A tryptophan on one of the target's helices is the landmark of this binding site, offering a broad aromatic face among mostly polar and charged neighbours. The target is a bAvd-like domain-containing protein from the Patescibacteria group, and the binder is an antibody Fv. Every structure and binding outcome here is predicted by computation, and none has been measured.

Target sequence: MISKEKEAYQYWQTLHQNFPKIARFGIGQKIEQSFLSVLELTFTASYLPPEQKVILLGKTISRLDILKFFTQLAWEDKLIPTAKYAELSQKLEEIGRMLGGWRKGLLQKKTPPR

Starting design: VH: QVQLQESGPGLVKPSETLSLTCTVSGFSVSKAALHWVRQAPGKGLEWLGVILPGGFTRYNTPFTSRLTISVDTSKNQFSLKLSSVTAADTAVYYCARMKSAGLDHWGQGTLVTVSS VL: EIVLTQSPDFQSVTPKEKVTITCRASQSVRSMLHWYQQKPDQSPKLLIKHASTLVSGIPSRFSGSGSGTDFTLTINSLEAEDAATYYCQQDKSSELTFGQGTKLEIK

Here is the predicted structure of the unmutated complex.
């Protein structure tokens, strides 16, 4: 579950290392922080009761959307080549489906997906 | 296997909108960058634009005011609309996939003629 | 925009000879340059990706080299079926561009 987030993060690191210095410490750092926030929130949610888990997963999904927005801006600013952004975007969309499915299952009072 | 197939009208009148659909099999339209490329008779390849996973688009600069690329994930299709066409838009139109580098799979192409 | 200029535009070649096609970029594309073959009335086919990586199923007589701004496609022992138009293409930019093409014909 969290392994998909780790894969996406590791892929992002391969892109971030190629940013020019100003961008690396500007938008690159914002993307890095947003990635780590998604990982932290997902990890924390795994240890919460269902009601609190639903709330934290909502926050995690919102953070993921912000991450997608910043990666789009980096691509529009030509910091990420189109082929590599296609790969990153596919990974982020998969993470979104996973988090959304998990939260939806909890809202229907089903056993949490694990 | 990965396949792409263009479809749409072969004849379009000037000033109207050229509309094409690419039907995809062997992969999901949500898992790759999807491109349109055209080739005027006897001429070279011209990149038109891309739609990415997540629905974001980028168009070749001369086409930004006339071109729309969209995706229908339920049909595993993506489409091209080019408005206000002229004879200069007569070409073979290709859809193509980009997974990691370059355009690794192409449709067979469809000729669109703009003529009165 | 990144302009790709191929040389030559046209070449008439003898079977079994070595053929060299060049592609020059107006600015560095690092190794994000790809080569395509287009036979008459067919779709383009990806031959070489990332300047030098041969695509699976492409004959080993095709090779690519270069980085930055200067790139070369080589056909070491030309076969009759290699008569086609060849294109370079870059995806370093978010807007893709192609070279103008190089047409090879058999003598």
């Amino acid at each position: 579950m969290i392994s998909k987030e780790k894969e996406a993060y590791q892929y992002w690191q391969t892109l971030h290392q190629n940013f020019p210095k100003i961008a690396r410490f500007g938008i690159g750092q914002k993307i890095e922080q947003s990635f780590l926030s998604v990982l932290e929130l997902t990890f924390t949610a795994s240890y919460l009761p269902p009601e609190q888990k639903v709330i934290l997963l909502g926050k995690t999904i919102s953070r993921l959307d912000i991450l997608k927005f910043f990666t789009q801006l980096a691509w529009e600013d030509k910091l990420i080549p189109t082929a590599k952004y296609a790969e990153l975007s596919q990974k982020l969309e998969e993470i979104g489906r996973m988090l959304g499915g998990w939260r939806k299952g909890l809202l229907q009072k089903k056993t949490p997906p694990r | 296997q990965v396949q792409l197939q263009e479809s749409g009208p072969g004849l379009v009148k000037p000033s109207e909108t050229l509309s094409l659909t690419c039907t995809v099999s062997g992969f999901s339209v949500s898992k790759a960058a999807l491109h349109w490329v055209r080739q005027a008779p006897g001429k070279g390849l011209e990149w038109l634009g891309v739609i990415l996973p997540g629905g974001f688009t980028r168009y070749n600069t001369p086409f930004t005011s006339r071109l729309t690329i969209s995706v229908d994930t339920s049909k595993n299709q993506f489409s091209l609309k080019l408005s206000s066409v002229t004879a200069a838009d007569t070409a073979v139109y290709y859809c193509a996939r980009m997974k990691s580098a370059g355009l690794d799979h192409w449709g067979q192409g469809t000729l669109v003629t703009v003529s009165s | 925009e990144i302009v790709l200029t191929q040389s030559p535009d046209f070449q008439s070649v003898t079977p079994k000879e070595k053929v060299t096609i060049t592609c020059r970029a107006s600015q560095s594309v690092r190794s994000m340059l790809h080569w395509y073959q287009q036979k008459p009335d067919q779709s383009p086919k990806l031959l070489i990706k990332h300047a030098s990586t041969l695509v699976s199923g492409i004959p080993s007589r095709f090779s690519g080299s270069g980085s930055g701004t200067d790139f070369t496609l080589t056909i070491n022992s030309l076969e009759a079926e290699d008569a086609a138009t060849y294109y370079c293409q870059q995806d370093k930019s978010s807007e893709l561009t192609f070279g103008q093409g190089t047409k090879l014909e058999i003598k």

Binder residues are marked HC (heavy chain) or LC (light chain) and numbered sequentially along each chain; unmarked residues belong to the target. The site is mostly helical, with Lys78 and Pro81 in a loop that follows the tryptophan, Trp75. The starting design is the first running best.

The first design changes HC methionine 98 to aspartate in CDR-H3, where the methionine rests against Thr82 and Ala83. It scores below the start and yields no reliable pose. A short, charged side chain is probably a poor substitute for nonpolar packing here.

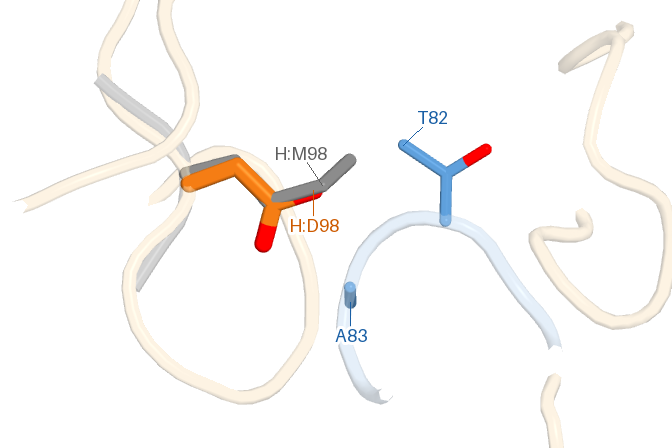
HC methionine 98 to aspartate beside Thr82 and Ala83, with the old side chain gray, the new one orange and target residues blue. In every panel, a dashed line is a polar contact in that particular model; the discussion ignores those that don't recur across predictions.

In CDR-H2, HC valine 50 to asparagine replaces a side chain that lies against Thr82. Binding is predicted to be weaker, and the complex cannot be modelled with confidence. The two residues are similar in size, so the amide's polarity is the likely cost.

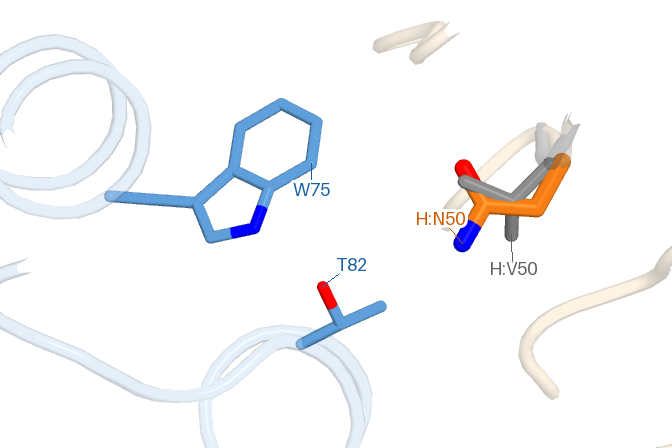
HC valine 50 to asparagine, laid onto the earlier design's pose, with Trp75 and Thr82.

HC proline 53 to glycine removes a CDR-H2 ring that meets Ala86, Ser89 and Gln90 along a helix. This design scores below the running best, with its placement uncertain. Glycine presumably gives up both packing surface and the backbone restraint that proline supplies.

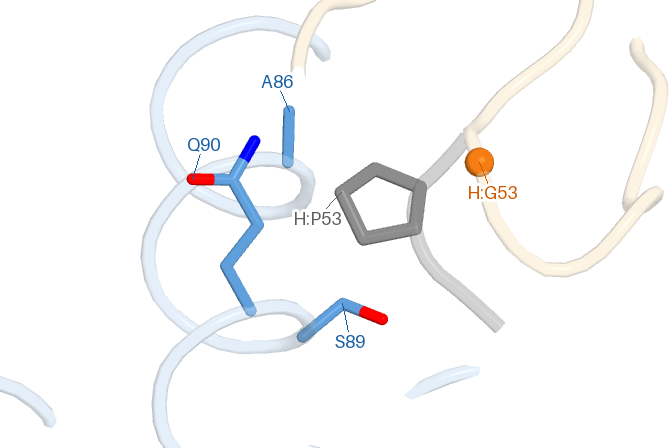
HC proline 53 to glycine, with Ala86, Ser89 and Gln90.

HC alanine 101 to leucine enlarges a CDR-H3 residue that only grazes Ala83. The variant is predicted to bind more weakly. No dependable pose shows why, though there may be little room for a larger side chain.

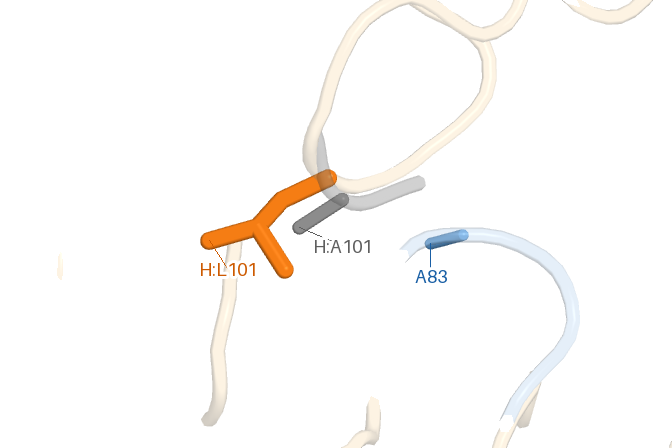
HC alanine 101 to leucine, beside Ala83.

HC leucine 52 to histidine alters a CDR-H2 residue nestled against Trp75, Tyr85 and Ala86. The result scores below the running best and has no well-defined pose. A polar, rigid ring plausibly suits this hydrophobic patch less well than an aliphatic chain does.

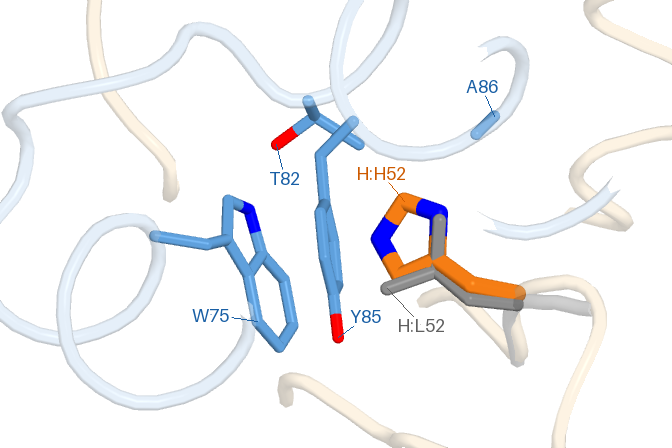
HC leucine 52 to histidine, laid onto the earlier design's pose, with Trp75, Thr82, Tyr85 and Ala86.

In CDR-L1, LC methionine 32 to tyrosine changes a residue in contact with Pro81. This design scores far above the start and becomes the running best, so the tyrosine is carried forward. LC Tyr32 lies against both Pro81 and Lys84. Aromatic faces pair well with proline rings and the hydrocarbon part of lysine, which may explain the gain.

Contacts shift elsewhere too. LC Asp91 gains a backbone-to-backbone hydrogen bond with Thr82, while LC Ser94 loses its backbone bond to that residue. LC Lys92 bonds to the backbone of Lys78, LC Ser93 packs against that lysine, and HC Arg58 no longer sits near its like charge. One replacement appears to reseat the wider interface.

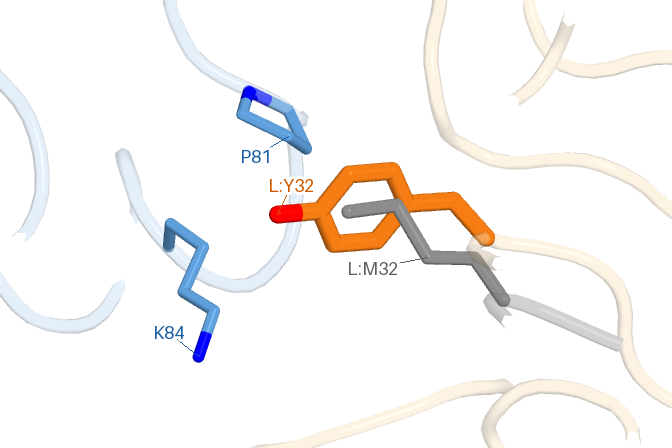
LC methionine 32 to tyrosine, with Pro81 and Lys84.

On this background, LC serine 94 to glutamate puts a charge where the CDR-L3 serine touches Trp75. Predicted binding weakens. The glutamate keeps that contact and forms a salt bridge with Lys78, but HC Val50 loses its own contact with Trp75. The ion pair may not repay the lost packing and the cost of stripping water from the charges.

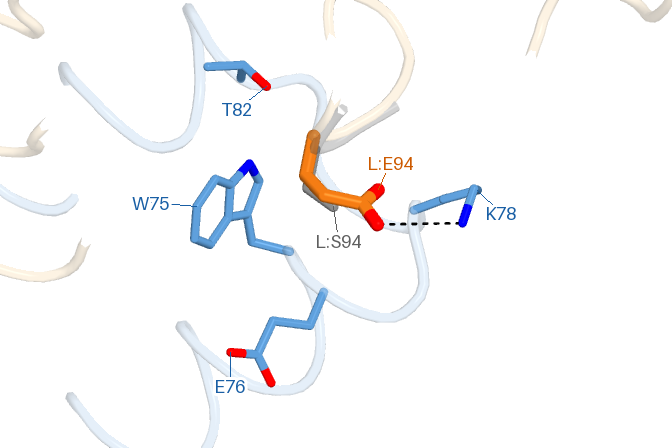
LC serine 94 to glutamate, with Trp75, Glu76, Lys78 and Thr82.

HC valine 50 to asparagine now recurs in a setting where the valine leans on Trp75. It scores below the running best. The asparagine only brushes Trp75 and Thr82, and the results on both backgrounds suggest a preference for a nonpolar side chain.

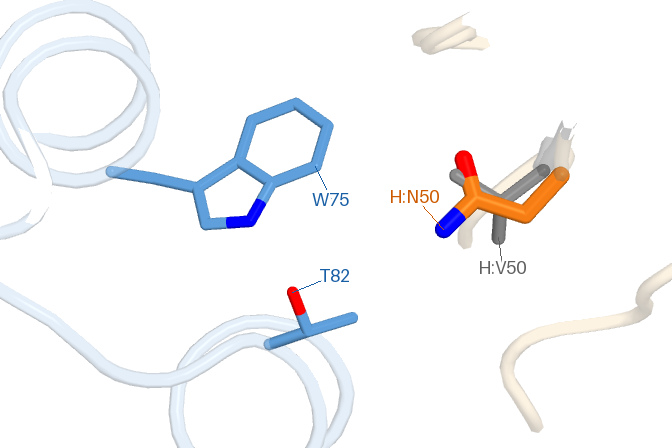
HC valine 50 to asparagine, with Trp75 and Thr82.

HC arginine 58 to tyrosine exchanges another CDR-H2 neighbour of Trp75. The design is predicted to bind more weakly, although the tyrosine touches both Trp75 and Glu76. The contacts alone do not explain the loss.

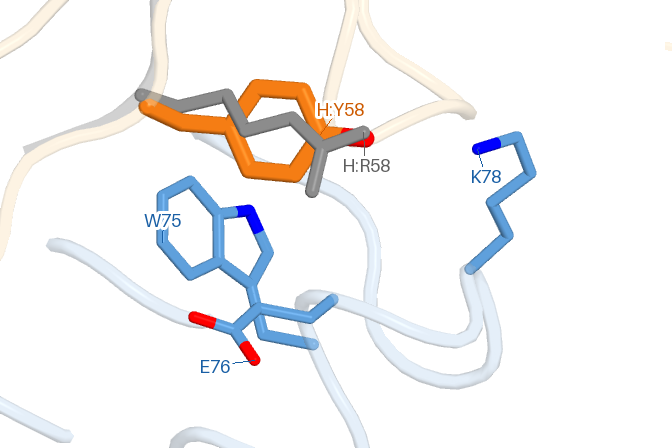
HC arginine 58 to tyrosine, with Trp75, Glu76 and Lys78.

HC alanine 101 to phenylalanine puts a ring in place of the methyl group that skims Ala83. The variant scores below the running best. The ring reaches Lys84, but accommodating its bulk may cost more than that contact returns.

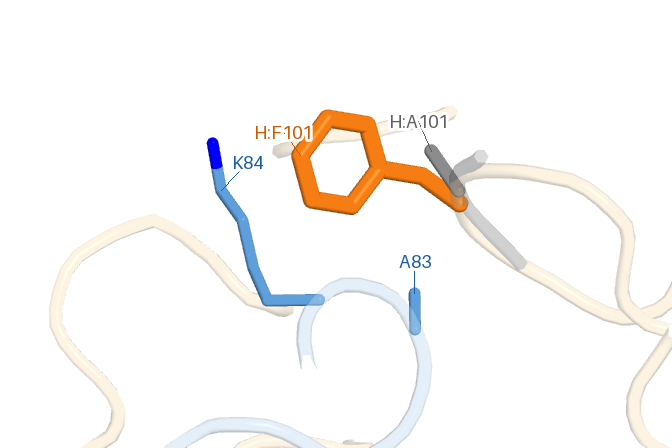
HC alanine 101 to phenylalanine, with Ala83 and Lys84.

At the same marginal contact with Ala83, the next replacement is HC alanine 101 to tyrosine. Weaker binding is predicted. The tyrosine packs against Lys84 and hydrogen-bonds to it, while HC Pro53 parts from Ala86. Taken with leucine and phenylalanine, this points to a position that favors a small residue.

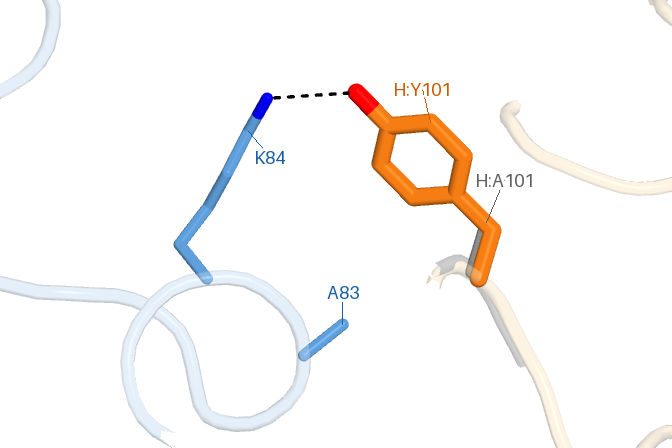
HC alanine 101 to tyrosine, with Ala83 and Lys84.

LC aspartate 91 to alanine trims the CDR-L3 residue whose backbone bonds to that of Thr82. This design scores far below the running best, and no trustworthy pose emerges. Alanine has the same backbone atoms, so the bond alone cannot explain the drop. The aspartate side chain may help hold the loop in the shape that the bond requires.

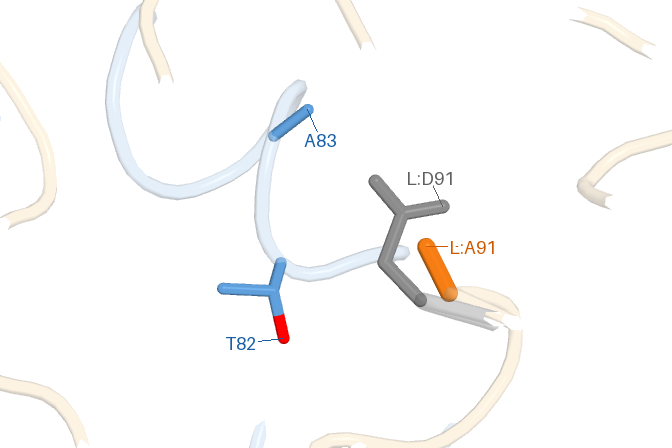
LC aspartate 91 to alanine, with Thr82 and Ala83.

HC arginine 58 to tryptophan sets a large aromatic group where the arginine meets Trp75. It scores below the running best. The new ring contacts Trp75 and Glu76, but HC Val50 loses Trp75 and HC Pro53 loses Ala86. Since both aromatics fall short here, arginine's flexibility or charge may matter.

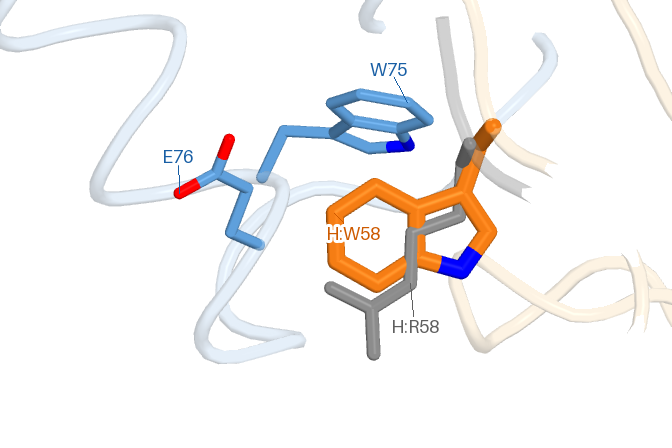
HC arginine 58 to tryptophan, with Trp75 and Glu76.

LC tyrosine 32 to arginine replaces the ring lying on Pro81 and Lys84. The design is predicted to bind far more weakly, and its pose is unresolved. Arginine probably sacrifices the fit against proline and, unlike methionine or tyrosine, brings a positive charge toward Lys84.

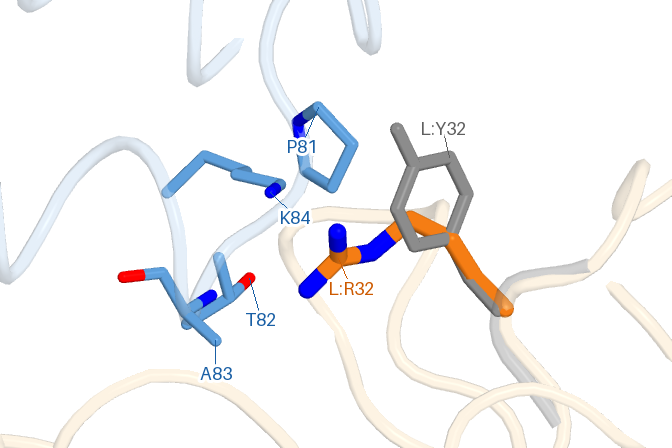
LC tyrosine 32 to arginine, laid onto the earlier design's pose, with Pro81, Thr82, Ala83 and Lys84.

HC serine 100 to threonine adds a methyl group to a CDR-H3 residue in glancing contact with Ala83 and Glu87. It scores about level with the running best, which keeps its serine. Threonine touches the same residues just as lightly, suggesting that neither side chain contributes much.

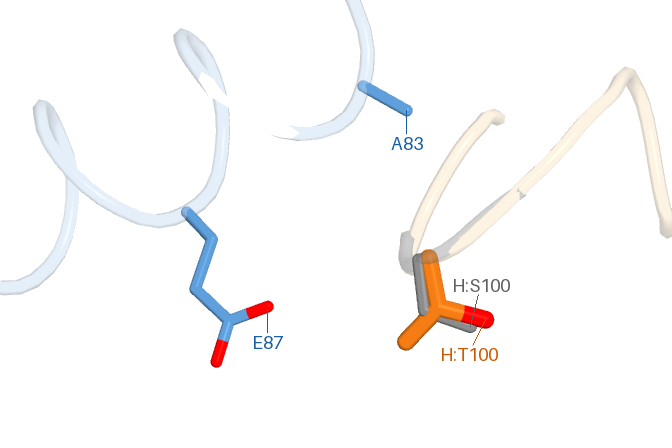
HC serine 100 to threonine, with Ala83 and Glu87.

HC leucine 52 to tryptophan enlarges the side chain facing Trp75, Tyr85 and Ala86. The variant falls far below the running best and cannot be placed reliably on the target. The indole is probably too large and rigid for this patch, despite being hydrophobic.

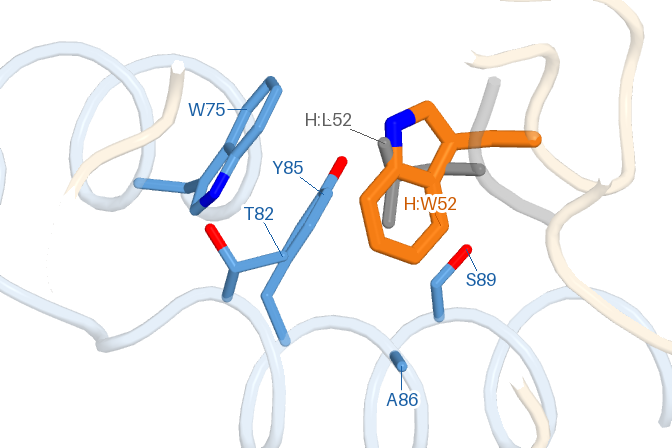
HC leucine 52 to tryptophan, with Trp75, Thr82, Tyr85, Ala86 and Ser89.

In CDR-H1, HC lysine 31 to tyrosine changes a residue resting on Gln90. The prediction is for weaker binding. The tyrosine retains Gln90 and adds both packing and a hydrogen bond with Arg97, so the contacts leave this outcome unexplained.

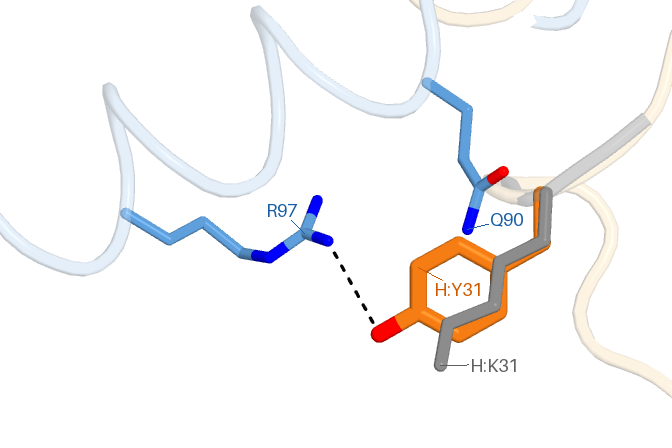
HC lysine 31 to tyrosine, with Gln90 and Arg97.

HC leucine 52 to methionine swaps the branched chain against Trp75, Tyr85 and Ala86 for an unbranched one. This design is predicted to bind far more tightly and becomes the running best. Methionine touches the same residues, and HC Pro53 loses its contact with Ala86, so new partners do not account for the gain. A flexible, nonpolar chain may follow this surface more closely than branched leucine or the rings of histidine and tryptophan.

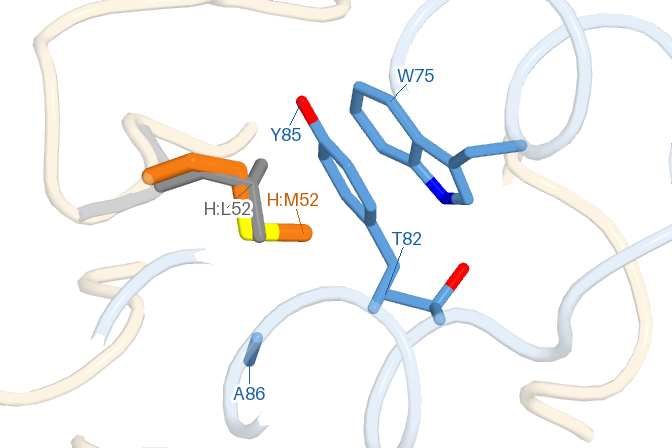
HC leucine 52 to methionine, with Trp75, Thr82, Tyr85 and Ala86.

The best design overall combines LC methionine 32 to tyrosine with HC leucine 52 to methionine. It scores far above the start, and its interface is predicted with confidence.

Final design: VH: QVQLQESGPGLVKPSETLSLTCTVSGFSVSKAALHWVRQAPGKGLEWLGVIMPGGFTRYNTPFTSRLTISVDTSKNQFSLKLSSVTAADTAVYYCARMKSAGLDHWGQGTLVTVSS VL: EIVLTQSPDFQSVTPKEKVTITCRASQSVRSYLHWYQQKPDQSPKLLIKHASTLVSGIPSRFSGSGSGTDFTLTINSLEAEDAATYYCQQDKSSELTFGQGTKLEIK

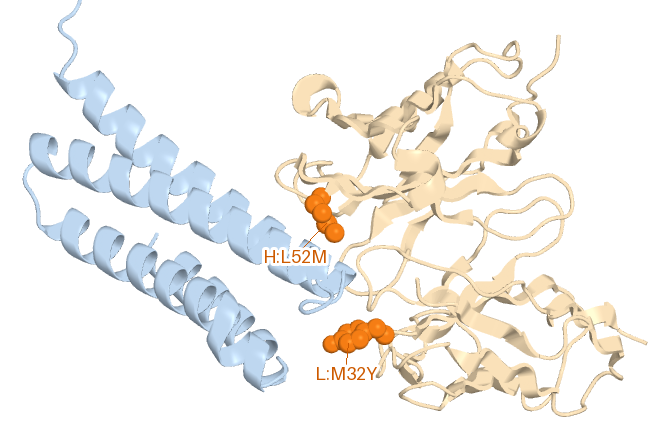
The whole final complex, with the target pale blue, the binder pale orange and side chains that differ from the start as orange spheres.

Against this target, the predictions favor close fit at two patches. Trp75, Tyr85 and Ala86 call for a flexible, nonpolar side chain such as HC Met52, with HC Val50, HC Arg58 and LC Ser94 also gathered around the tryptophan. Pro81 and Lys84 call for an uncharged aromatic such as LC Tyr32. Around these patches, the favored design keeps HC Pro53 against Ser89 and Gln90, HC Met98 against Thr82 and Ala83, and LC Asp91 in a loop that hydrogen-bonds to Thr82 and the backbone of Lys78.

The predictions disfavor polar or charged replacements at the nonpolar contacts, rings at HC positions 31, 52 and 58, glutamate at LC position 94, and bulk at HC position 101. An added salt bridge or hydrogen bond is not enough to improve predicted binding, so each replacement is best judged by how the whole interface accommodates it.